# A nanobody against a bacterial peptide chain release factor-like protein

Target, a peptide chain release factor-like protein from bacteria: MTRGKTTGPGGQHRNKVSTAVQLTHTPTGLTASASERRSPAENERVALKRLRFVLAINHRIGVPVGDQRTDLWKQRCTKGQVRCSASHADFPSLIAEALDMLDACGWDHNRASLRLDVTPSQLTKLVAKHTATFAHVNDQRAHHGMRKLHA

Starting nanobody (both chains are numbered sequentially): QVQLVESGGGLVQAGGSLRLSCAASGNISSRFVMGWYRQTPGSQRELVATIGGRGGNFAGNTNYVDSVKGRFTISGDNAKNTVYLQMSSLKPEDTAVYYCNLVDFGRSPDSIPSYWGQGTQVTVSS

The two are predicted to dock like this:
């Protein structure tokens, strides 16, 4: 993974200090950026979080047959329930895993939830916690001739 | 910590075949991509092929640069934590140092770790 800075709008009242950050994930070419914080370090943290969501949404890893749930999924998802707030550091990883399984199941959330050992409503709630993710899920479902999910 | 060890490089005549191996050791997380890159002197490393993996299993999502499609095949052996690049119909322009790479996608928000092997030379003579 490589990092580069972009020129961002630094107003005159900010003494023209650029704090914008752009991160590139070198193997995939996918990028994310942030410029809304006052320091490059804060913007880097925001950009990295955004990059994790960009990767989760746009970079698919196939899911073979059998129990393919990660240890993280098993820790966070017990008794059919998903236990992770949208602000937690684990959240983008759960989103990535959920989207990989949805793709493997032809975007059928009933089939995916069965393999993920969570209820269909809990899987829907998980992906609906992130607006871009939920839009992507419904976009893919529409492409496959399915009804949109509603949270 | 993940370590990658490549093997299988060498000298081969044009039209020949070669199989590269990359053995991974250490704690590989739940979601990762392994692949091969190649580099000639004076150039940047270029992607050759990738394969996705999860839970110690190679998942079969493969990707190839256009110049090797139909000639190279990437595959994995789950029991050995090993990725292979089967190269056939080799051309002199395939001559390069081939590097194995692993990107770990299952880690914390503070990093997306990337690991590289030492490289193995492939030389294709006319």
């Amino acid at each position: 993974m490589t990092r580069g800075k972009t020129t961002g709008p630094g107003g005159q009242h900010r003494n023209k200090v650029s704090t914008a950050v752009q991160l590139t994930h070198t193997p995939t070419g996918l990028t994310a950026s942030a410029s809304e914080r006052r320091s490059p370090a804060e913007n880097e943290r925001v950009a990295l979080k955004r990059l994790r969501f960009v990767l989760a949404i746009n970079h698919r890893i196939g899911v073979p047959v059998g129990d393919q749930r990660t240890d993280l999924w098993k820790q966070r998802c017990t008794k059919g329930q998903v236990r992770c707030s949208a602000s937690h550091a684990d959240f983008p990883s759960l989103i990535a895993e959920a989207l990989d399984m949805l793709d493997a199941c032809g975007w059928d959330h009933n089939r995916a939830s069965l393999r993920l050992d969570v209820t269909p409503s809990q899987l829907t709630k998980l992906v609906a916690k992130h607006t871009a993710t939920f839009a992507h899920v419904n976009d893919q479902r529409a492409h496959h001739g399915m009804r949109k999910l509603h949270a | 910590q993940v370590q990658l060890v490549e093997s299988g490089g060498g000298l081969v005549q044009a039209g020949g075949s070669l199989r590269l191996s990359c053995a991974a050791s250490g704690n590989i997380s739940s979601r990762f991509v392994m692949g091969w890159y190649r580099q000639t002197p004076g150039s940047q490393r270029e992607l050759v092929a990738t394969i996705g993996g999860r839970g110690g299993n190679f998942a079969g999502n493969t990707n190839y640069v256009d110049s090797v499609k139909g000639r190279f095949t990437i595959s994995g052996d789950n029991a050995k934590n090993t990725v292979y690049l089967q190269m056939s119909s080799l051309k002199p322009e395939d001559t390069a140092v081939y590097y194995c790479n692993l990107v770990d996608f299952g880690r914390s928000p503070d990093s997306i770790p990337s690991y590289w092997g030492q490289g193995t030379q492939v030389t294709v003579s006319s």

All structures here are predicted and all effects come from scoring their interfaces, with no confirmation by experiment.

## The CDR loops at target Ile61 and Arg52

Round 1 tries Phe32Tyr+Gly53Asn, and predicted binding is weaker than for the starting design. Binder Phe32 in CDR1 and Gly53 in CDR2 only graze target Ile61 beforehand. The mutations add a hydroxyl and a polar side chain near that hydrophobic residue, but the variant cannot be placed reliably, so the contacts offer no explanation. The starting design remains the baseline.

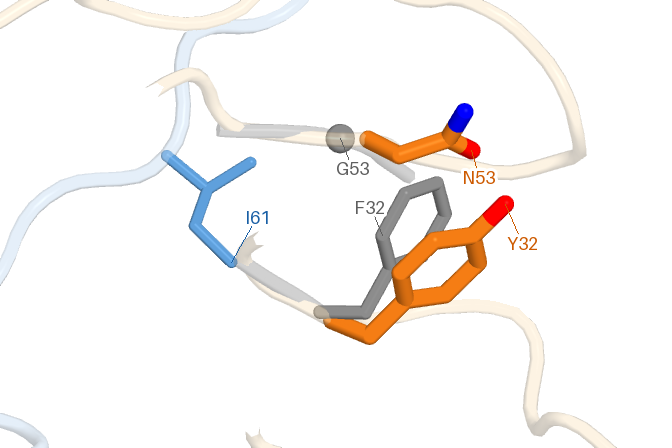
Phe32Tyr+Gly53Asn beside target Ile61, with old side chains gray, new ones orange and target residues blue. Throughout, dashed lines are the polar contacts of just the one model drawn; the description keeps to bonds found in a majority of the models.

Round 2 brings Gly53Asn+Gly106Ile+Arg107Leu, and predicted affinity rises sharply. Binder Asn53 still only brushes target Ile61, but CDR3 engages closely. Binder Ile106 gains a backbone hydrogen bond to target Ser93. Where binder Arg107 hardly met target Arg52, Leu107 makes backbone hydrogen bonds to target Arg52 and Ser93 and packs against Leu55, Ala56 and Pro92.

Leucine plausibly helps by covering a nonpolar patch and removing a positive charge near target Arg52, while replacing glycine may steady the loop. No single mutation can be credited, and all three enter the baseline.

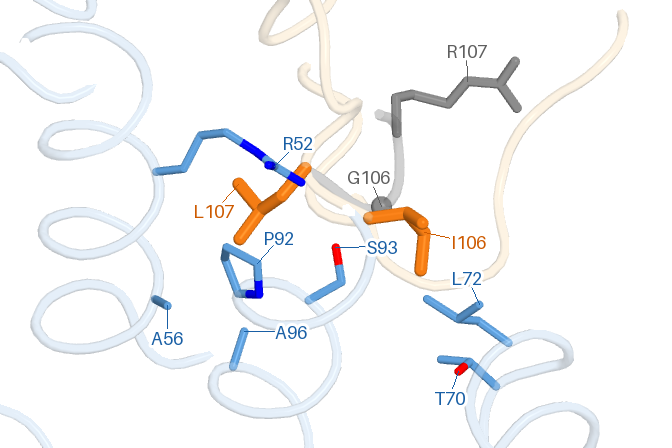
Arg107Leu and Gly106Ile with target Arg52, Ala56, Pro92 and Ser93.

In round 3, Ser108Tyr+Asp110Glu in CDR3 is expected to be a stronger binder. Binder residue 108 keeps its backbone hydrogen bond to target Arg52, and residue 110 stays at the fringe of target Leu48. Elsewhere, binder Asn57 gains packing on target Pro64, while binder Ile112 loses it on target Arg52. These small changes do not explain the gain. Both mutations are carried forward.

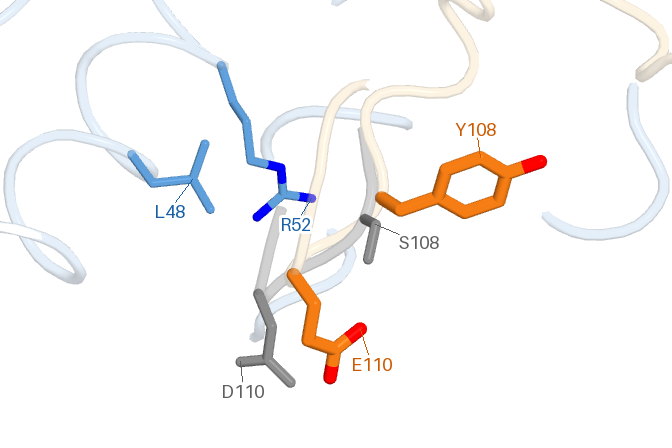
Ser108Tyr+Asp110Glu near target Leu48 and Arg52.

## CDR3 between target His25 and the helices

Round 4 tests Phe105Leu+Tyr108Ser+Ser111Thr, and predicted affinity falls. The ring of binder Phe105 spans target His25, Leu55, His59 and Ile61, whereas leucine reaches only Leu55 and His59. Binder Ser108 loses the backbone hydrogen bond to target Arg52, and Thr111, like the serine before it, only skims target Leu48. A broad, flat ring probably bridges this surface better than a branched chain, though the mutations are not tested separately. The baseline stands.

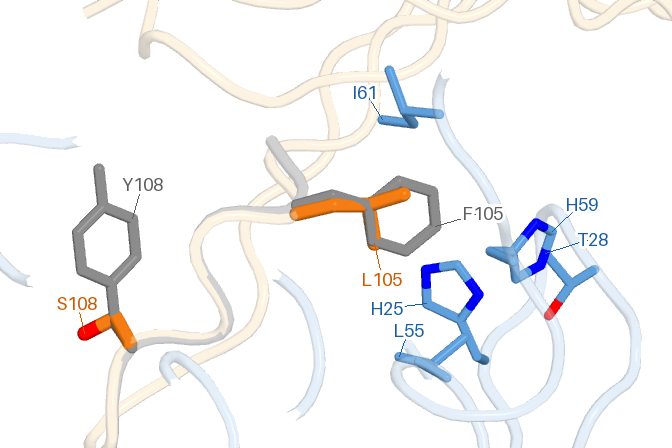
Phe105Leu and Tyr108Ser, with target His25, Leu55, His59 and Ile61.

With Ala59Ile+Val103Thr+Phe105Val in round 5, predicted binding is much weaker. Binder Ile59 extends its packing from target Gly62 to Ile61 and Pro64, and binder Thr103 adds target His25 to its contact with Pro27. However, binder Val105 retains only a faint touch on target His59, and binder Arg54 loses its salt bridge to target Glu97. Extra contacts nearby apparently cannot offset these losses, and the variant is dropped.

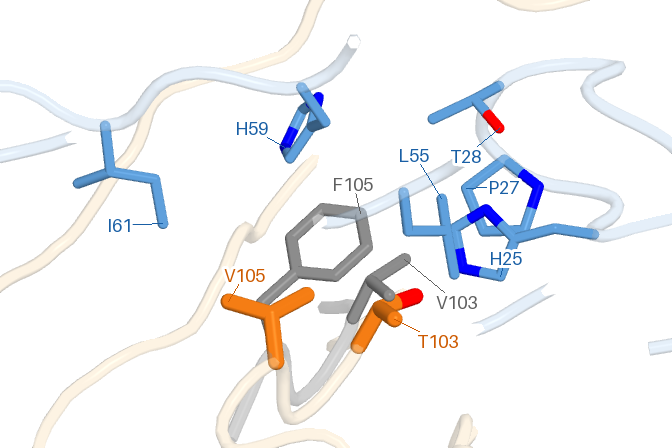
Phe105Val and Val103Thr with target His25, Pro27, Leu55 and His59.

Round 6 restores three starting residues through Leu107Arg+Tyr108Ser+Glu110Asp, and the result is far inferior by the score. In the baseline, binder Leu107 packs on target Arg52, Leu55 and Ala56; the variant has no trustworthy pose. Returning a positive charge to this patch may be costly, as round 2 suggested, but the other two reversions could contribute. The baseline is unchanged.

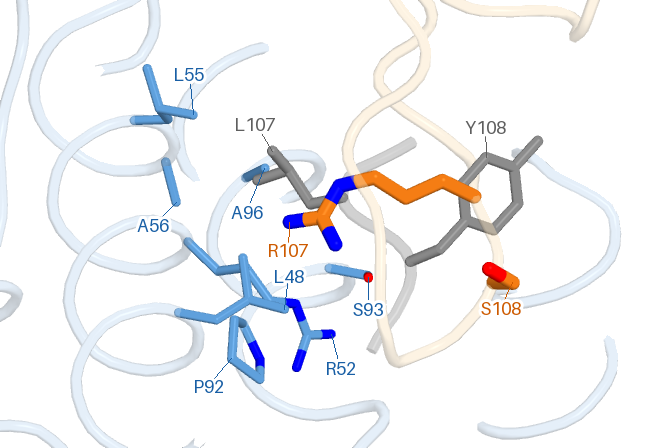
Leu107Arg and Tyr108Ser laid onto the baseline pose, near target Arg52, Leu55 and Ala56.

## CDR2 and the flanks of CDR3

Round 7 introduces Arg54Gln+Leu107Ile+Tyr108Arg, and predicted affinity decreases steeply. Binder Arg54 in CDR2 forms salt bridges with target Glu97 and Asp100 and a hydrogen bond to the backbone of Gln68. The shorter, neutral glutamine only rests against target Val63. Binder Ile107 keeps its backbone hydrogen bonds but no longer packs on target Leu55 or Ala56, and binder Arg108 loses the bond to target Arg52. Both charge pairing and side-chain shape probably matter here. Nothing is kept.

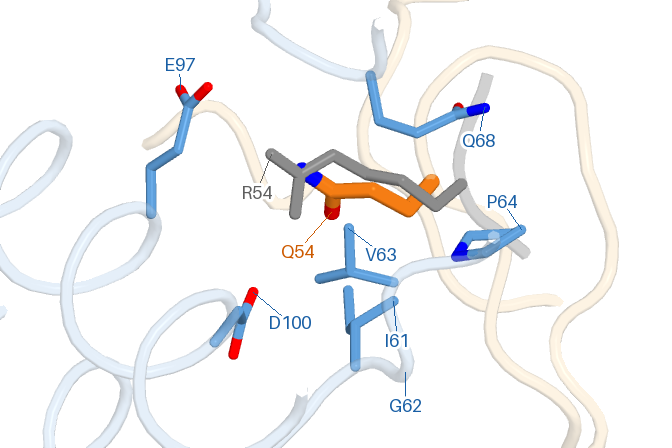
Arg54Gln among target Val63, Gln68, Glu97 and Asp100.

The round 8 variant, Gly52Arg+Val103Glu+Pro109Ser, is expected to be a much weaker binder. In the baseline, binder Gly52 lies at the edge of target Ile61, binder Val103 sits on target Pro27, and binder Pro109 meets target Arg52 and Ala89. No dependable pose emerges for the variant. Crowding from the new arginine, a charge against the target's proline ring and a looser CDR3 are all possible causes. The baseline holds.

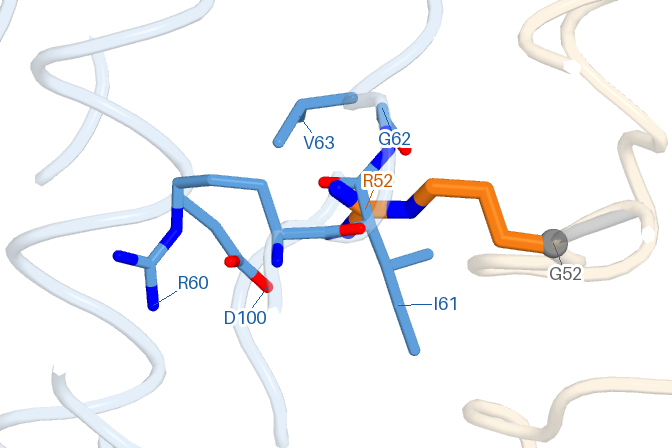
Gly52Arg laid onto the baseline pose, beside target Arg60, Ile61 and Gly62.

Round 9 makes Pro113Ala+Ser114Glu near the end of CDR3, and predicted binding is far weaker. Neither binder position has a steady target contact in the baseline, and the variant's placement is uncertain, so contacts cannot account for the drop. Proline restricts the backbone, and replacing it may alter how the rest of this loop is presented. The pair is not adopted.

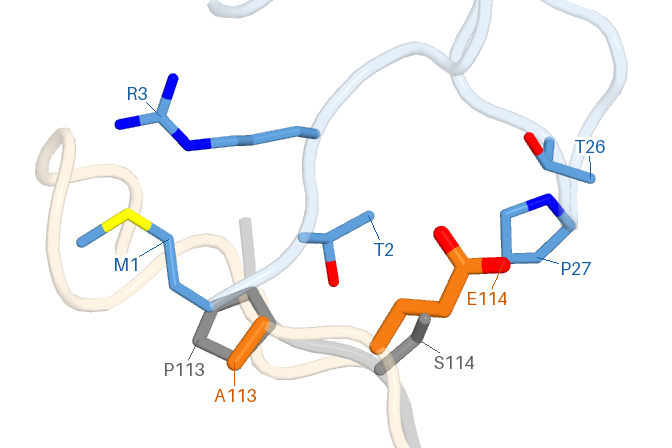
Pro113Ala+Ser114Glu with target Met1, Thr26 and Pro27.

## CDR1 and CDR2 at target Asp100, and the CDR3 contacts

In round 10, Arg31Ile+Ile106Gly makes predicted affinity fall a long way. Binder Arg31 in CDR1 packs on target Ile61 and forms a salt bridge with Asp100, despite lying near the like-charged target Arg60. Isoleucine would remove that repulsion but also the salt bridge, while glycine could loosen the binder backbone that bonds to target Ser93. Without a reliable pose these remain guesses, and the baseline stays.

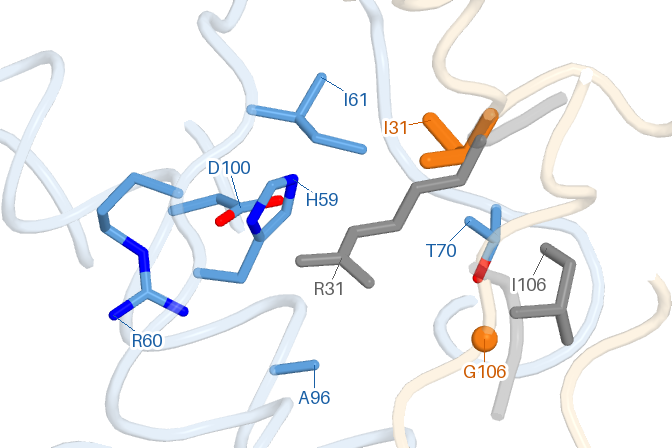
Arg31Ile and Ile106Gly laid onto the baseline pose, with target Arg60, Ile61 and Asp100.

Round 11 combines Arg54Tyr+Phe105Ile+Ser114Ile and is inferior by the score. Binder Tyr54 packs against target Ile61, Val63, Gln68 and Asp100 but cannot form arginine's salt bridges. Binder Ile105 holds only target His59 of the ring's former partners. Meanwhile, binder Ile114 reaches target Met1, His25 and Pro27, where serine had no steady contact. This new packing may soften the other losses, but the variant does not replace the baseline.

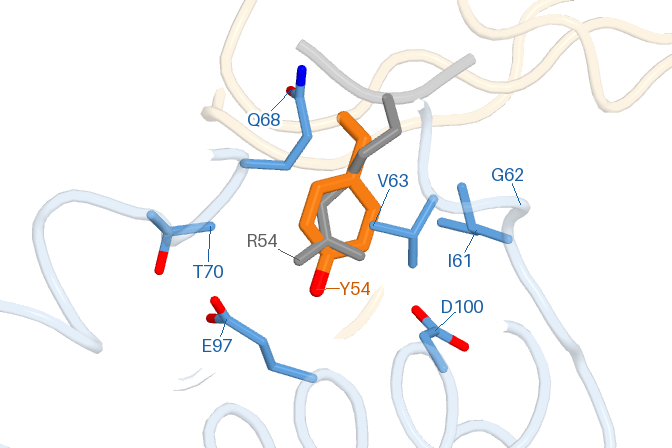
Arg54Tyr with target Ile61, Val63, Gln68, Glu97 and Asp100.

For Asn53Leu+Ile112Leu in round 12, predicted affinity decreases greatly. Binder residue 53 remains marginal to target Ile61. Binder Ile112 covers target His25, Leu48, Leu51 and Leu55, while its isomer leucine keeps only Leu48 and Leu51. The backbone hydrogen bond from binder Tyr108 to target Arg52 also disappears. Branching may matter as much as hydrophobicity in this pose, although the CDR2 mutation could share the blame. Both are discarded.

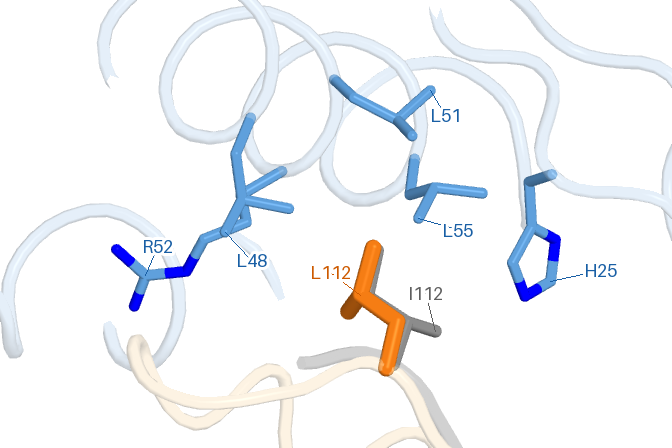
Ile112Leu against target His25, Leu48, Leu51 and Leu55.

Round 13 applies Arg31Val+Arg54His+Leu107Gln, which is expected to be a far weaker binder. No convincing pose is found. The mutations remove both binder arginines that pair with target Asp100 and put a polar amide where leucine covered target Leu55 and Ala56. Any of these could be responsible, and the baseline is retained.

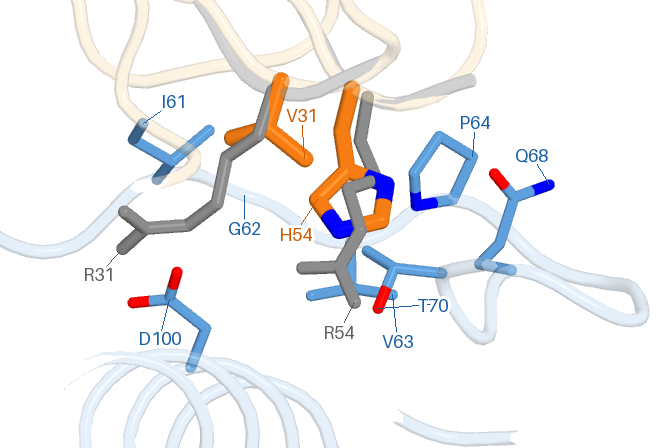
Arg54His and Arg31Val with target Ile61, Gln68 and Asp100.

Round 14 pairs Phe32Asn+Pro109Ser, and predicted binding is much weaker. The variant again lacks a reliable pose. Binder Phe32 scarcely contacts target Ile61, so its ring may instead support CDR1 itself. Serine, as in round 8, gives up the rigid ring with which binder Pro109 packs on target Arg52 and Ala89. Neither mutation is kept.

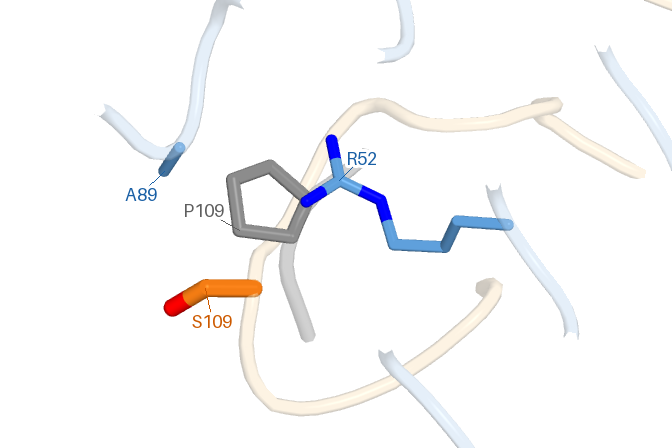
Pro109Ser near target Arg52 and Ala89.

With Arg31Lys+Arg54Phe+Pro109Phe in round 15, predicted affinity drops markedly. The pose is too uncertain to yield new contacts. Lysine preserves the charge at binder position 31 but lacks arginine's forked hydrogen-bonding group. Phenylalanine cannot pair with target Glu97 or Asp100 from position 54, nor constrain the binder backbone at 109. These possible costs cannot be separated, and the baseline stands.

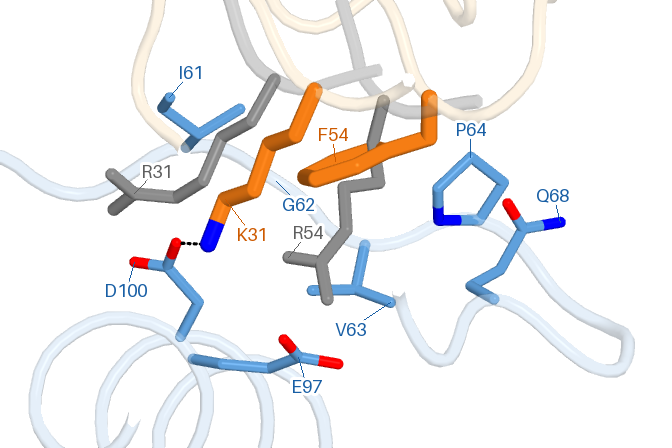
Arg54Phe and Arg31Lys with target Ile61, Glu97 and Asp100.

## The C-terminal half of CDR3

Round 16 tries Tyr108Ser+Glu110Asn, and the variant is far inferior by the score. Binder Ser108 loses the backbone hydrogen bond to target Arg52, while Asn110 stays peripheral to target Leu48. Farther away, binder Arg54 loses its hold on target Pro64 and Gln68, and binder Phe105 leaves target Ile61. The loop may be seated differently, or the lost negative charge may matter near target Arg52. The baseline does not change.

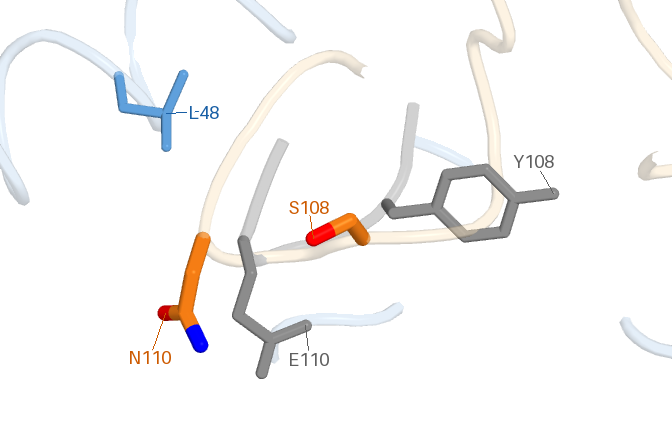
Tyr108Ser+Glu110Asn beside target Leu48.

In round 17, Tyr108Ser+Pro113Ala+Ser114Glu makes predicted affinity increase greatly. The pose shifts, and binder Ser108 trades the bond to target Arg52 for a light touch on Leu48. Binder Ala113 now packs on target Met1, His25 and Pro27, and binder Glu114 on target Pro27, although neither position had a steady contact before. Binder Asp104 gains a backbone hydrogen bond to target His25. Binder Leu107 now covers the patch formerly held by Ile112.

This variant differs from that of round 9 only by Tyr108Ser, a mutation also present in the lower-scoring rounds 4, 6 and 16. Its effect therefore depends on context. Perhaps removing both the bulky tyrosine and the rigid proline lets CDR3 settle into a new arrangement. All three mutations enter the baseline.

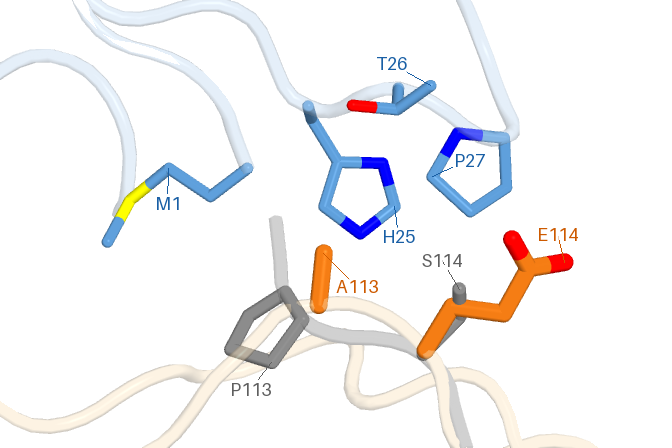
Pro113Ala and Ser114Glu with target Met1, His25 and Pro27, the old binder laid onto the new pose.

## The whole interface

The round 17 design is the best overall, with a confidently modelled interface and much stronger predicted binding than the start. It carries Gly53Asn+Gly106Ile+Arg107Leu+Asp110Glu+Pro113Ala+Ser114Glu.

Final sequence: QVQLVESGGGLVQAGGSLRLSCAASGNISSRFVMGWYRQTPGSQRELVATIGNRGGNFAGNTNYVDSVKGRFTISGDNAKNTVYLQMSSLKPEDTAVYYCNLVDFILSPESIAEYWGQGTQVTVSS

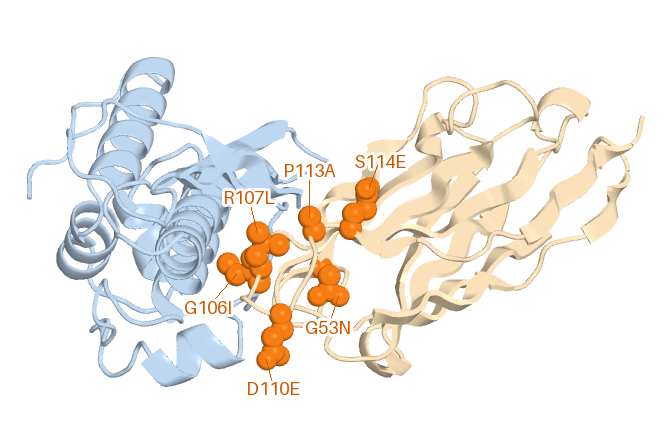
The final complex, with the target pale blue, the binder pale orange and side chains that differ from the start as orange spheres.

## What this target wants from a binder

The predictions favor arginines at binder positions 31 and 54, where both pair with target Asp100 and Arg54 also reaches target Glu97. In CDR3 they favor an aromatic ring at 105, spanning target His25, Leu55 and His59, and leucine at 107 against target Leu48, Leu51 and Leu55. Binder Ile106 and Leu107 add backbone hydrogen bonds to target Arg52, and binder Pro109 packs on target Leu48. Around target Pro27, the preferred design uses binder Val103, Ala113 and Glu114, the last two favored only together with Ser108.

The predictions argue against replacing either arginine, shrinking binder Phe105, putting a polar or charged side chain at 107, or removing Pro109. Each of these changes was tested only alongside others, so its individual cost is inferred, and a mutation that scores poorly in one loop arrangement may suit another.